The starting design was a 63-residue minibinder that laid two helices against its target, an endonuclease.

The target's sequence: MMSDNPIGADNQQESLSPEWVVGFVDGEGCFFVGVNRQPTMKVGWQVLPEFRVVQHQRDVALLEQLREFFGCGQITVNHGDRKELRIRGLKELSERVVPFFKANPLRTVKRSSFDCFAEVIRIMQRGDHLTSEGLTRIRELAGRMNRGSQNPQRPYAGSPT

The starting binder's sequence: MSRKEILELLMEFVEKVAFGADDIDEALEENPEISEEQRKEFKKELNKIKAKAFKILEMFLSL

In silico complex, binder last:
Amino acid sequence: MMSDNPIGADNQQESLSPEWVVGFVDGEGCFFVGVNRQPTMKVGWQVLPEFRVVQHQRDVALLEQLREFFGCGQITVNHGDRKELRIRGLKELSERVVPFFKANPLRTVKRSSFDCFAEVIRIMQRGDHLTSEGLTRIRELAGRMNRGSQNPQRPYAGSPT
Amino acid sequence: MSRKEILELLMEFVEKVAFGADDIDEALEENPEISEEQRKEFKKELNKIKAKAFKILEMFLSL
């Protein structure tokens, strides 16, 4: 686990800075919005947002530092030798993840994915994901996030007019 | 407790049930000692639990 020194003892320890976290998440982070069929709901679908970071298990200590940095999340097996930090659910995402990246903007194409993600969280905070109109908006936003994937192969900008 | 506060509790509850059910299904899929038939039986029961959680949310929305 961590050394005997408390988290935040900057003069003695390798603590994560906001700038480092932004750079790392630009490279390794993933914002995801699950939209899964649920026939019991009137709108027919459940919305399950999450933020993930995947690393090889030899770097699980970094995932622990990220969990401590955000103050939430679970570290679990991703696949094979890989572990992931998952921060899931409306409360943790709206209180910890979204405010951080609004104050410390990402610099890659992930910024546009984050903006869509943050808007989905805002819609859900109002309960509007429980309506057909809000769900339609969430699907559109999730579609834009997929086109701007965290490892994109397509240009985002059109020709200037 | 206000209607808004109760709704927030219910939304959090159904979210946790959905994540928990999905986590169990994933764990069963990853275990080679669990047959596909056994996993399907668990998934059927997990889906019933998710449905009941969302039914409670819908009941509240209908008030």

Every structure and effect here came from computer prediction, and none from measurement. On the binder's first helix, A18 and F19 rested on the target's strand residue L48, E15 hydrogen-bonded to the backbone of the target's L90, and D23 and E26 met a basic patch formed by the target's R86 and R88. On the second helix, F54 and E58 lay along the target's loop from Q38 to K42. Each mutant was compared with the parent, meaning the leading design at that moment.

We begin with F54K, which was predicted to be highly detrimental to binding. The phenylalanine had covered the target's Q38, T40, M41 and Q46. Lysine reached only M41, and the binder's L61 lost the target's L130. A flexible, charged chain was probably a poor substitute on this uncharged patch.

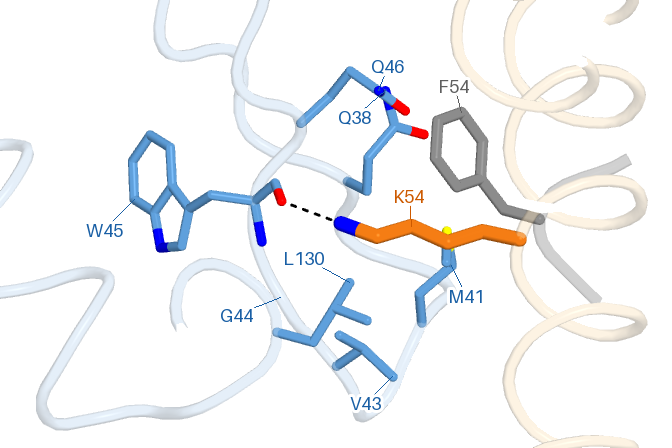
F54K near the target's Q38, M41 and Q46, with the old side chain gray, the new one orange and target residues blue. Each close-up shows one of several predicted models, with close polar atoms joined by dashes; the text follows the consensus of the predictions, so the two can differ.

In simulations, the D23Y and L57F mutant was predicted to bind far less favorably than the parent. F57 made fuller contact with the target's L130, but Y23 gave up salt bridges to the target's R86 and R88 to lean on T76. The lost charge pairing was a plausible cause, though the swaps were not separated.

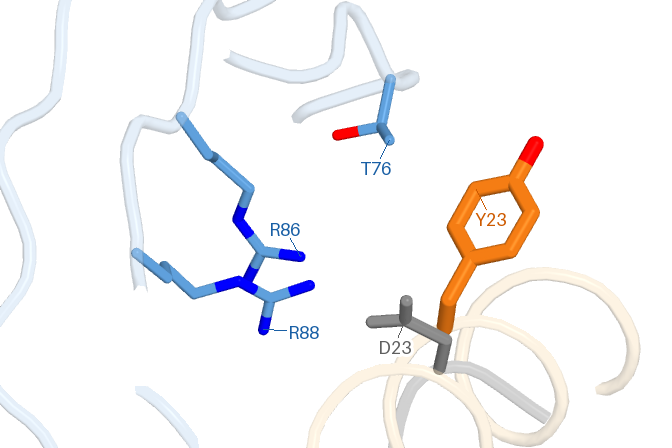
D23Y beside the target's T76, R86 and R88.

According to the prediction, K43I made the binder no better or worse at holding the target. Neither side chain engaged the target consistently, so the starting design remained the parent.

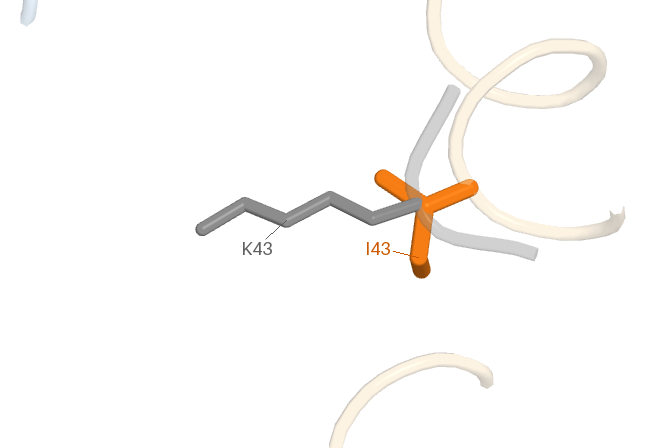
K43I, with no target residue close enough to draw.

The computed effect of A51Q was improved engagement. Alanine had only grazed the target's Q38 and T40, whereas glutamine settled against T40, with a hydrogen bond involving backbone. The binder's L57 also gained the target's M41, and its E15 gained L48, although F54 let go of T40. The longer polar side chain seemed to bridge a gap to the loop, and this mutant became the parent.

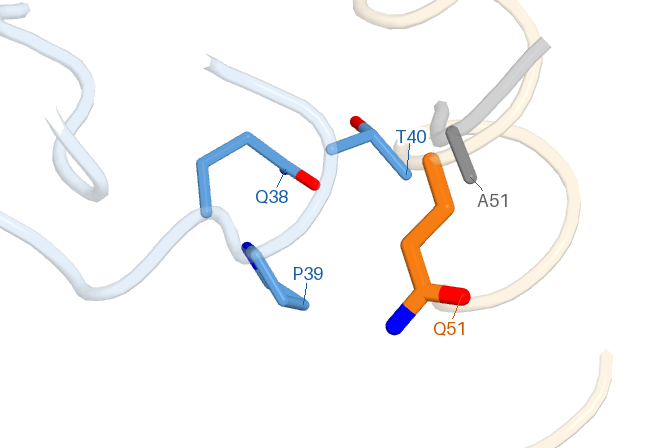
A51Q beside the target's Q38, P39 and T40.

L57A performed far worse than this parent in the model. Leucine had lain against the target's M41, and with alanine the binder could not be placed reliably. The leucine may have supplied hydrophobic bulk that supported the interface or the binder's own helices.

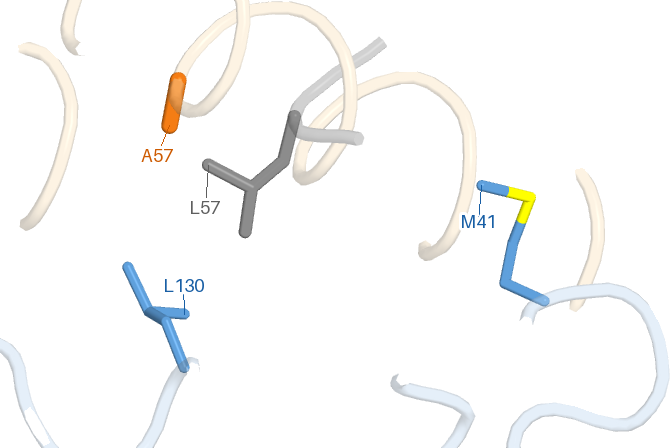
L57A near the target's M41 and L130.

Predicted binding after L61R was worse than the parent's. Arginine kept the contact with the target's L130 and added a hydrogen bond to its backbone. But the binder's E15 and A18 slipped off the target's L48, and Q51 lost its bond to T40. The local gain apparently came with a poorer fit elsewhere.

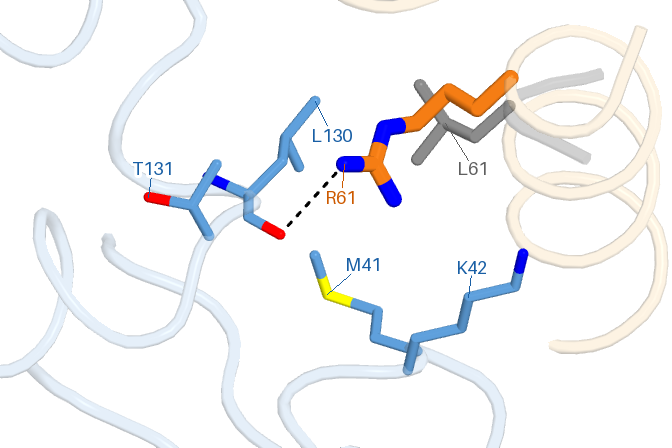
L61R near the target's K42, L130 and T131.

Together, E12A and E15P were predicted to harm binding severely. E12 had merely brushed the target's K91, but E15 had touched the target's L48 and G89 and bonded to the L90 backbone. Proline kept only a trace of the L48 contact, and the binder's E26 lost its salt bridge. Proline disrupts helices, making it the likelier culprit, though it was not tried alone.

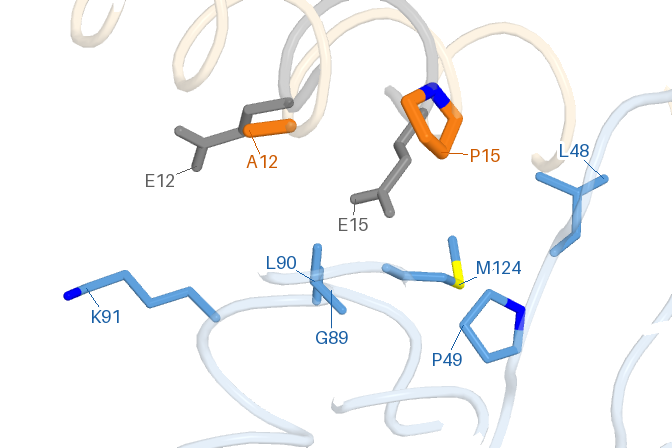
E15P and E12A near the target's L48, G89, L90 and K91.

The D23E and L57H mutant was computed to bind much less favorably than the parent, with no dependable arrangement of the complex. One swap lengthened the acid facing the target's R86 and R88, and the other put a polar ring where leucine had met the target's M41. Either could have been responsible.

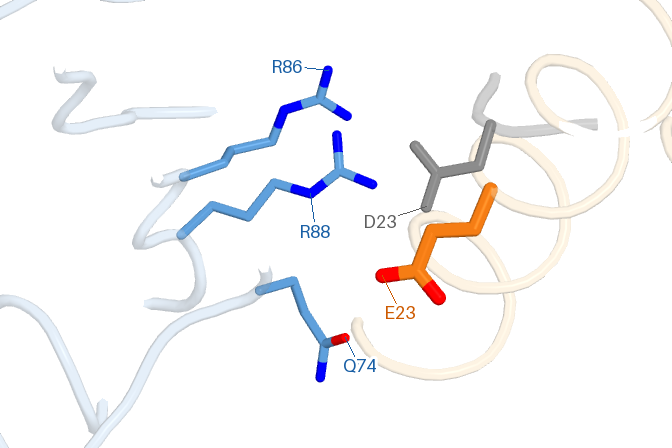
D23E beside the target's Q74, R86 and R88.

By the prediction, F54Y left the binder's hold about the same. Tyrosine kept the ring's contacts with the target's Q38, M41 and Q46 and added a hydrogen bond to Q46. Meanwhile the binder's Q51 lost its bond to the target's T40, perhaps cancelling the gain.

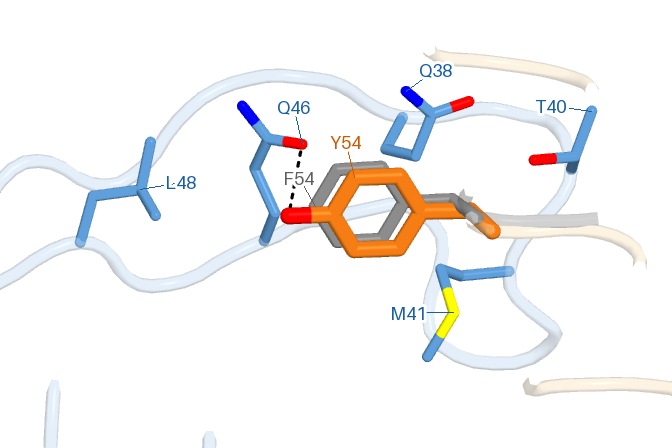
F54Y among the target's Q38, T40, M41 and Q46.

With K50F, computed engagement fell sharply. Lysine had only skimmed the target's Q38, yet phenylalanine left the binder's position uncertain. So faint a contact did not explain the size of the loss.

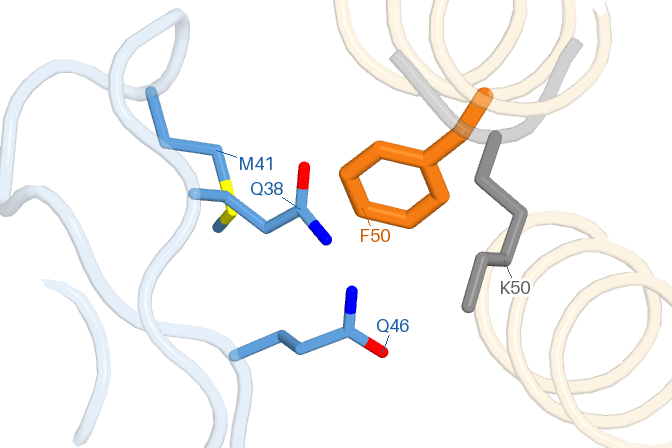
K50F near the target's Q38, M41 and Q46.

The M11I and F54A mutant outperformed the parent in the model. Residue 11 shifted from the target's H129 to L130, and the small A54 sat against the target's Q38 and T40. The binder's V14 gained a backbone hydrogen bond with the target's Q46, while Q51 lost T40 and L57 lost M41. Removing the ring may have let the helices settle differently, but neither swap could take the credit alone. Both were carried forward.

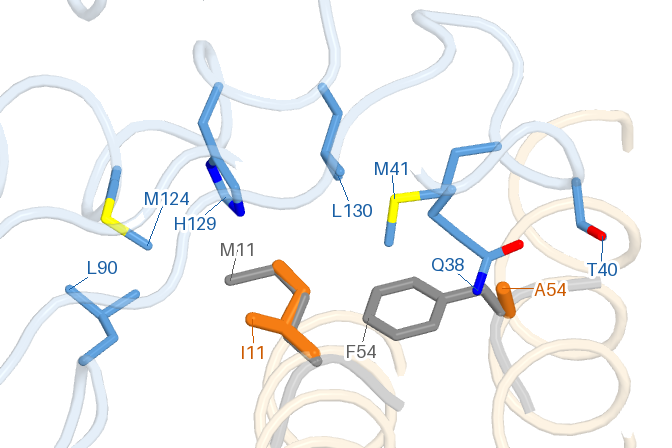
F54A and M11I near the target's Q38, T40, H129 and L130.

After A54Q and K55I, predicted binding was weaker than the new parent's. Q54 added a hydrogen bond to the target's Q38 and contact with M41, and I55 pressed on the target's T40, which lysine had hardly reached. However, the binder's V14 lost its bond with the target's Q46. Extra bulk at the loop may have eased the first helix away.

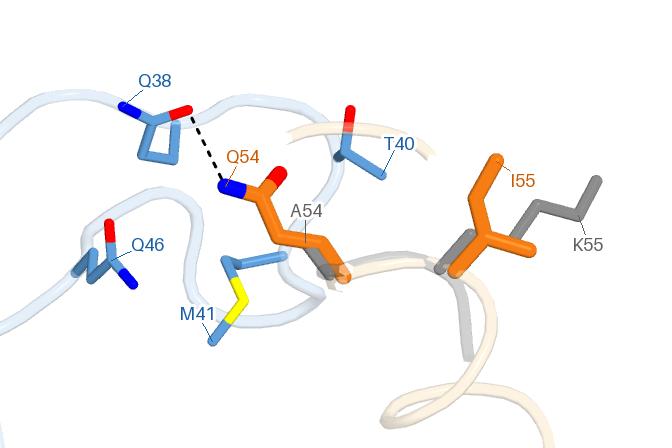
A54Q and K55I beside the target's Q38, T40, M41 and Q46.

For binding, D22I was predicted to be neutral. Aspartate had made no lasting contact, and isoleucine just grazed the target's N36 and L48, while the binder's E15 lost L48. This position seemed too peripheral for a hydrophobic side chain to pay off.

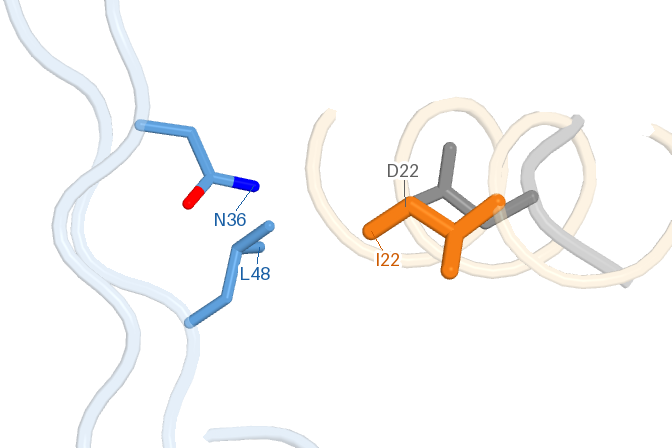
D22I near the target's N36 and L48.

The V14T mutant was predicted to bind more favorably than the parent. Threonine kept the backbone hydrogen bond with the target's Q46 and added a side-chain bond to the same residue. It is nearly valine's shape, with a hydroxyl replacing a methyl, so it probably gained a polar partner without disturbing the fit. This became the parent.

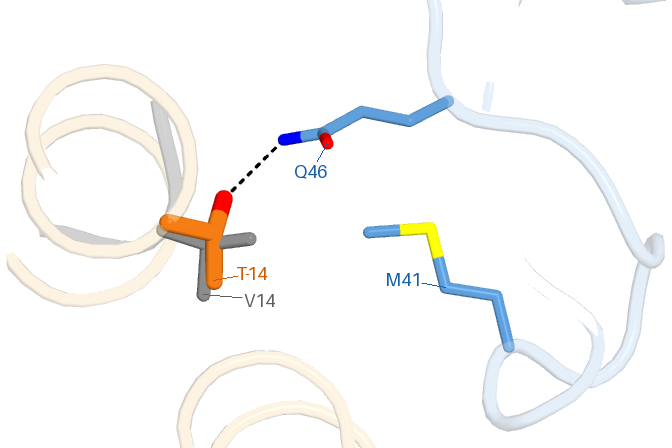
V14T beside the target's M41 and Q46.

The prediction had G20A holding the target about as well as the parent did. Alanine generally suits a helix better than glycine, but neither made a persistent contact with the target, and the swap was not kept.

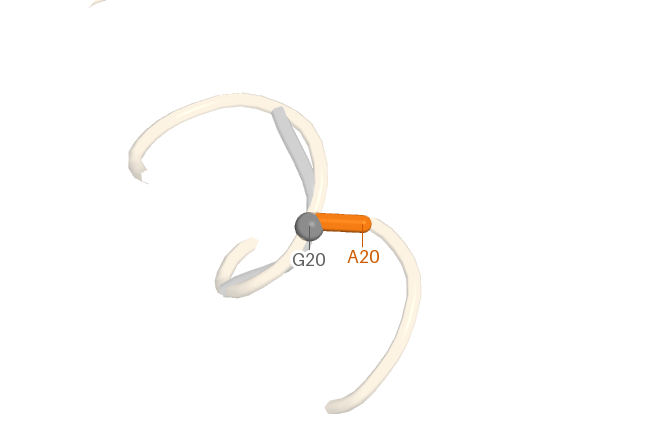
G20A, with no target residue near enough to show.

The combined effect of E30I and E58L was reduced engagement in the model. Residue 30 stayed clear of the target either way. E58 had lain against the target's M41 and K42 and hydrogen-bonded to the K42 backbone, whereas leucine only brushed T40. Losing that polar anchor was the more likely explanation.

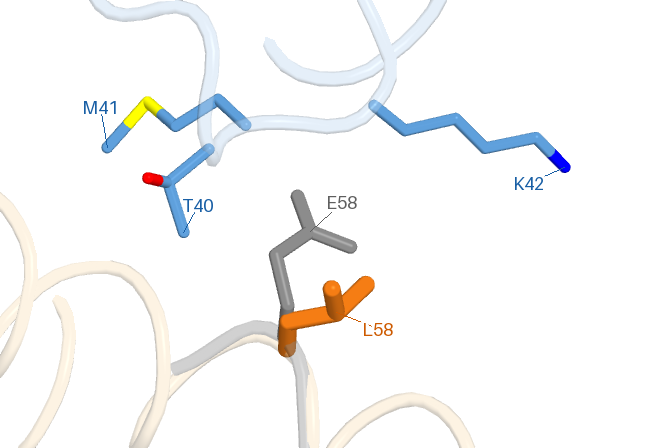
E58L beside the target's T40, M41 and K42.

E15N performed on par with the parent in the calculations. The shorter asparagine stayed on the target's L48 but traded the L90 bond for bonds to Q46 and the V47 backbone, and the binder's E12 took over at L90. The binder's T14 lost its side-chain bond and E26 its salt bridge. Gains and losses appeared to balance, and E15 stayed.

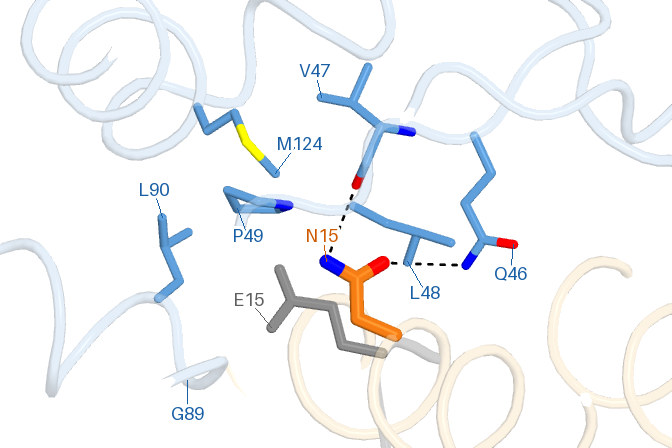
E15N among the target's Q46, V47, L48 and L90.

Predicted binding after A54N also matched the parent's. Asparagine kept the target's Q38 and M41 but released T40, while the binder's Q51 regained its bond to T40 and touched P39. The loop seemed to accommodate a compact polar residue without net benefit, so alanine remained.

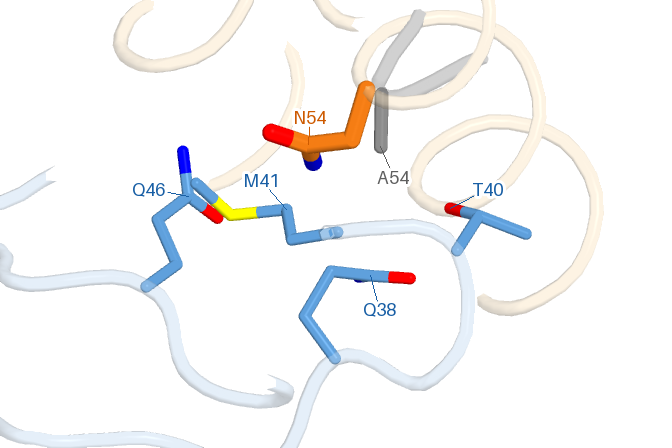
A54N near the target's Q38, T40, M41 and Q46.

The pairing of I11V and F19L was predicted to be detrimental. Residue 11 touched the target only lightly in either form. L19 retained the target's L48 and R88 but no longer reached E50. The binder's E15 and A18 also left L48, and T14 lost its side-chain bond to the target's Q46. The broad aromatic ring may have seated this helix better, though the swaps were not tested separately.

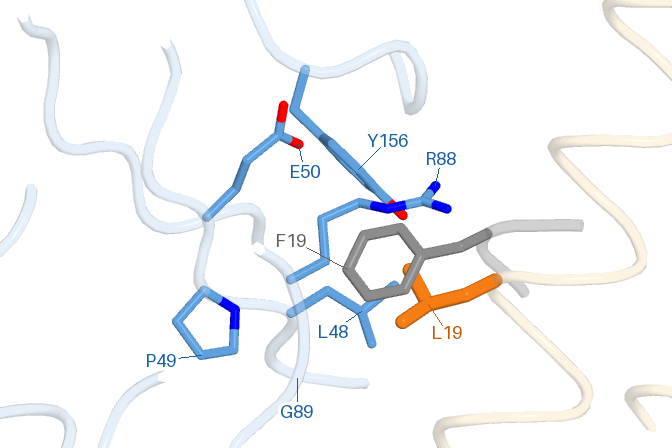
F19L near the target's L48, E50 and R88.

The best design overall therefore carried M11I, V14T, A51Q and F54A. It was predicted to bind far better than the starting design, with a confidently modelled interface.

Its sequence: MSRKEILELLIEFTEKVAFGADDIDEALEENPEISEEQRKEFKKELNKIKQKAAKILEMFLSL

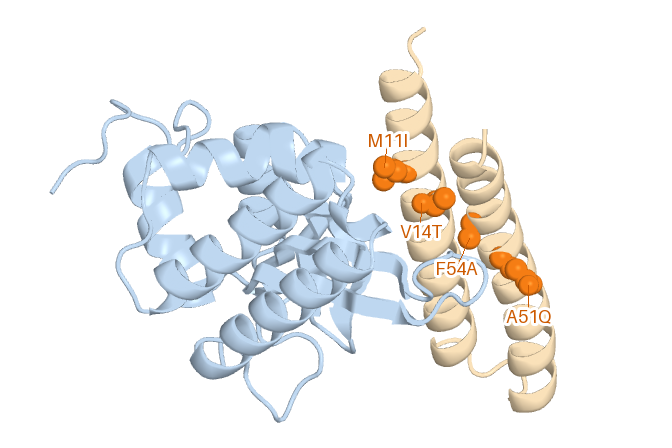
The final complex, with the target pale blue, the binder pale orange and the side chains changed from the start as orange spheres.

So what did this target want? Along the binder's first helix, the predictions favored a small hydrogen-bonding side chain at 14 for the target's Q46, and a polar one at 15, either glutamate or asparagine. The best design placed A18 and an aromatic F19 over the target's L48, with acids at 23 and 26 facing its arginines. Along the second helix, the predictions favored glutamine at 51 and, with I11 present, a compact alanine or asparagine at 54 against the target's loop. They also favored keeping K50, leucine at 57 and 61, and E58 for the target's K42 backbone.

The predictions disfavored lysine at 54, arginine at 61, phenylalanine at 50 and alanine at 57. On the less certain evidence of paired swaps, they also argued against proline at 15, shrinking F19, and replacing D23 or E58. A new hydrogen bond helped in the model when the surrounding contacts survived, and tended to bring nothing, or a loss, when they gave way.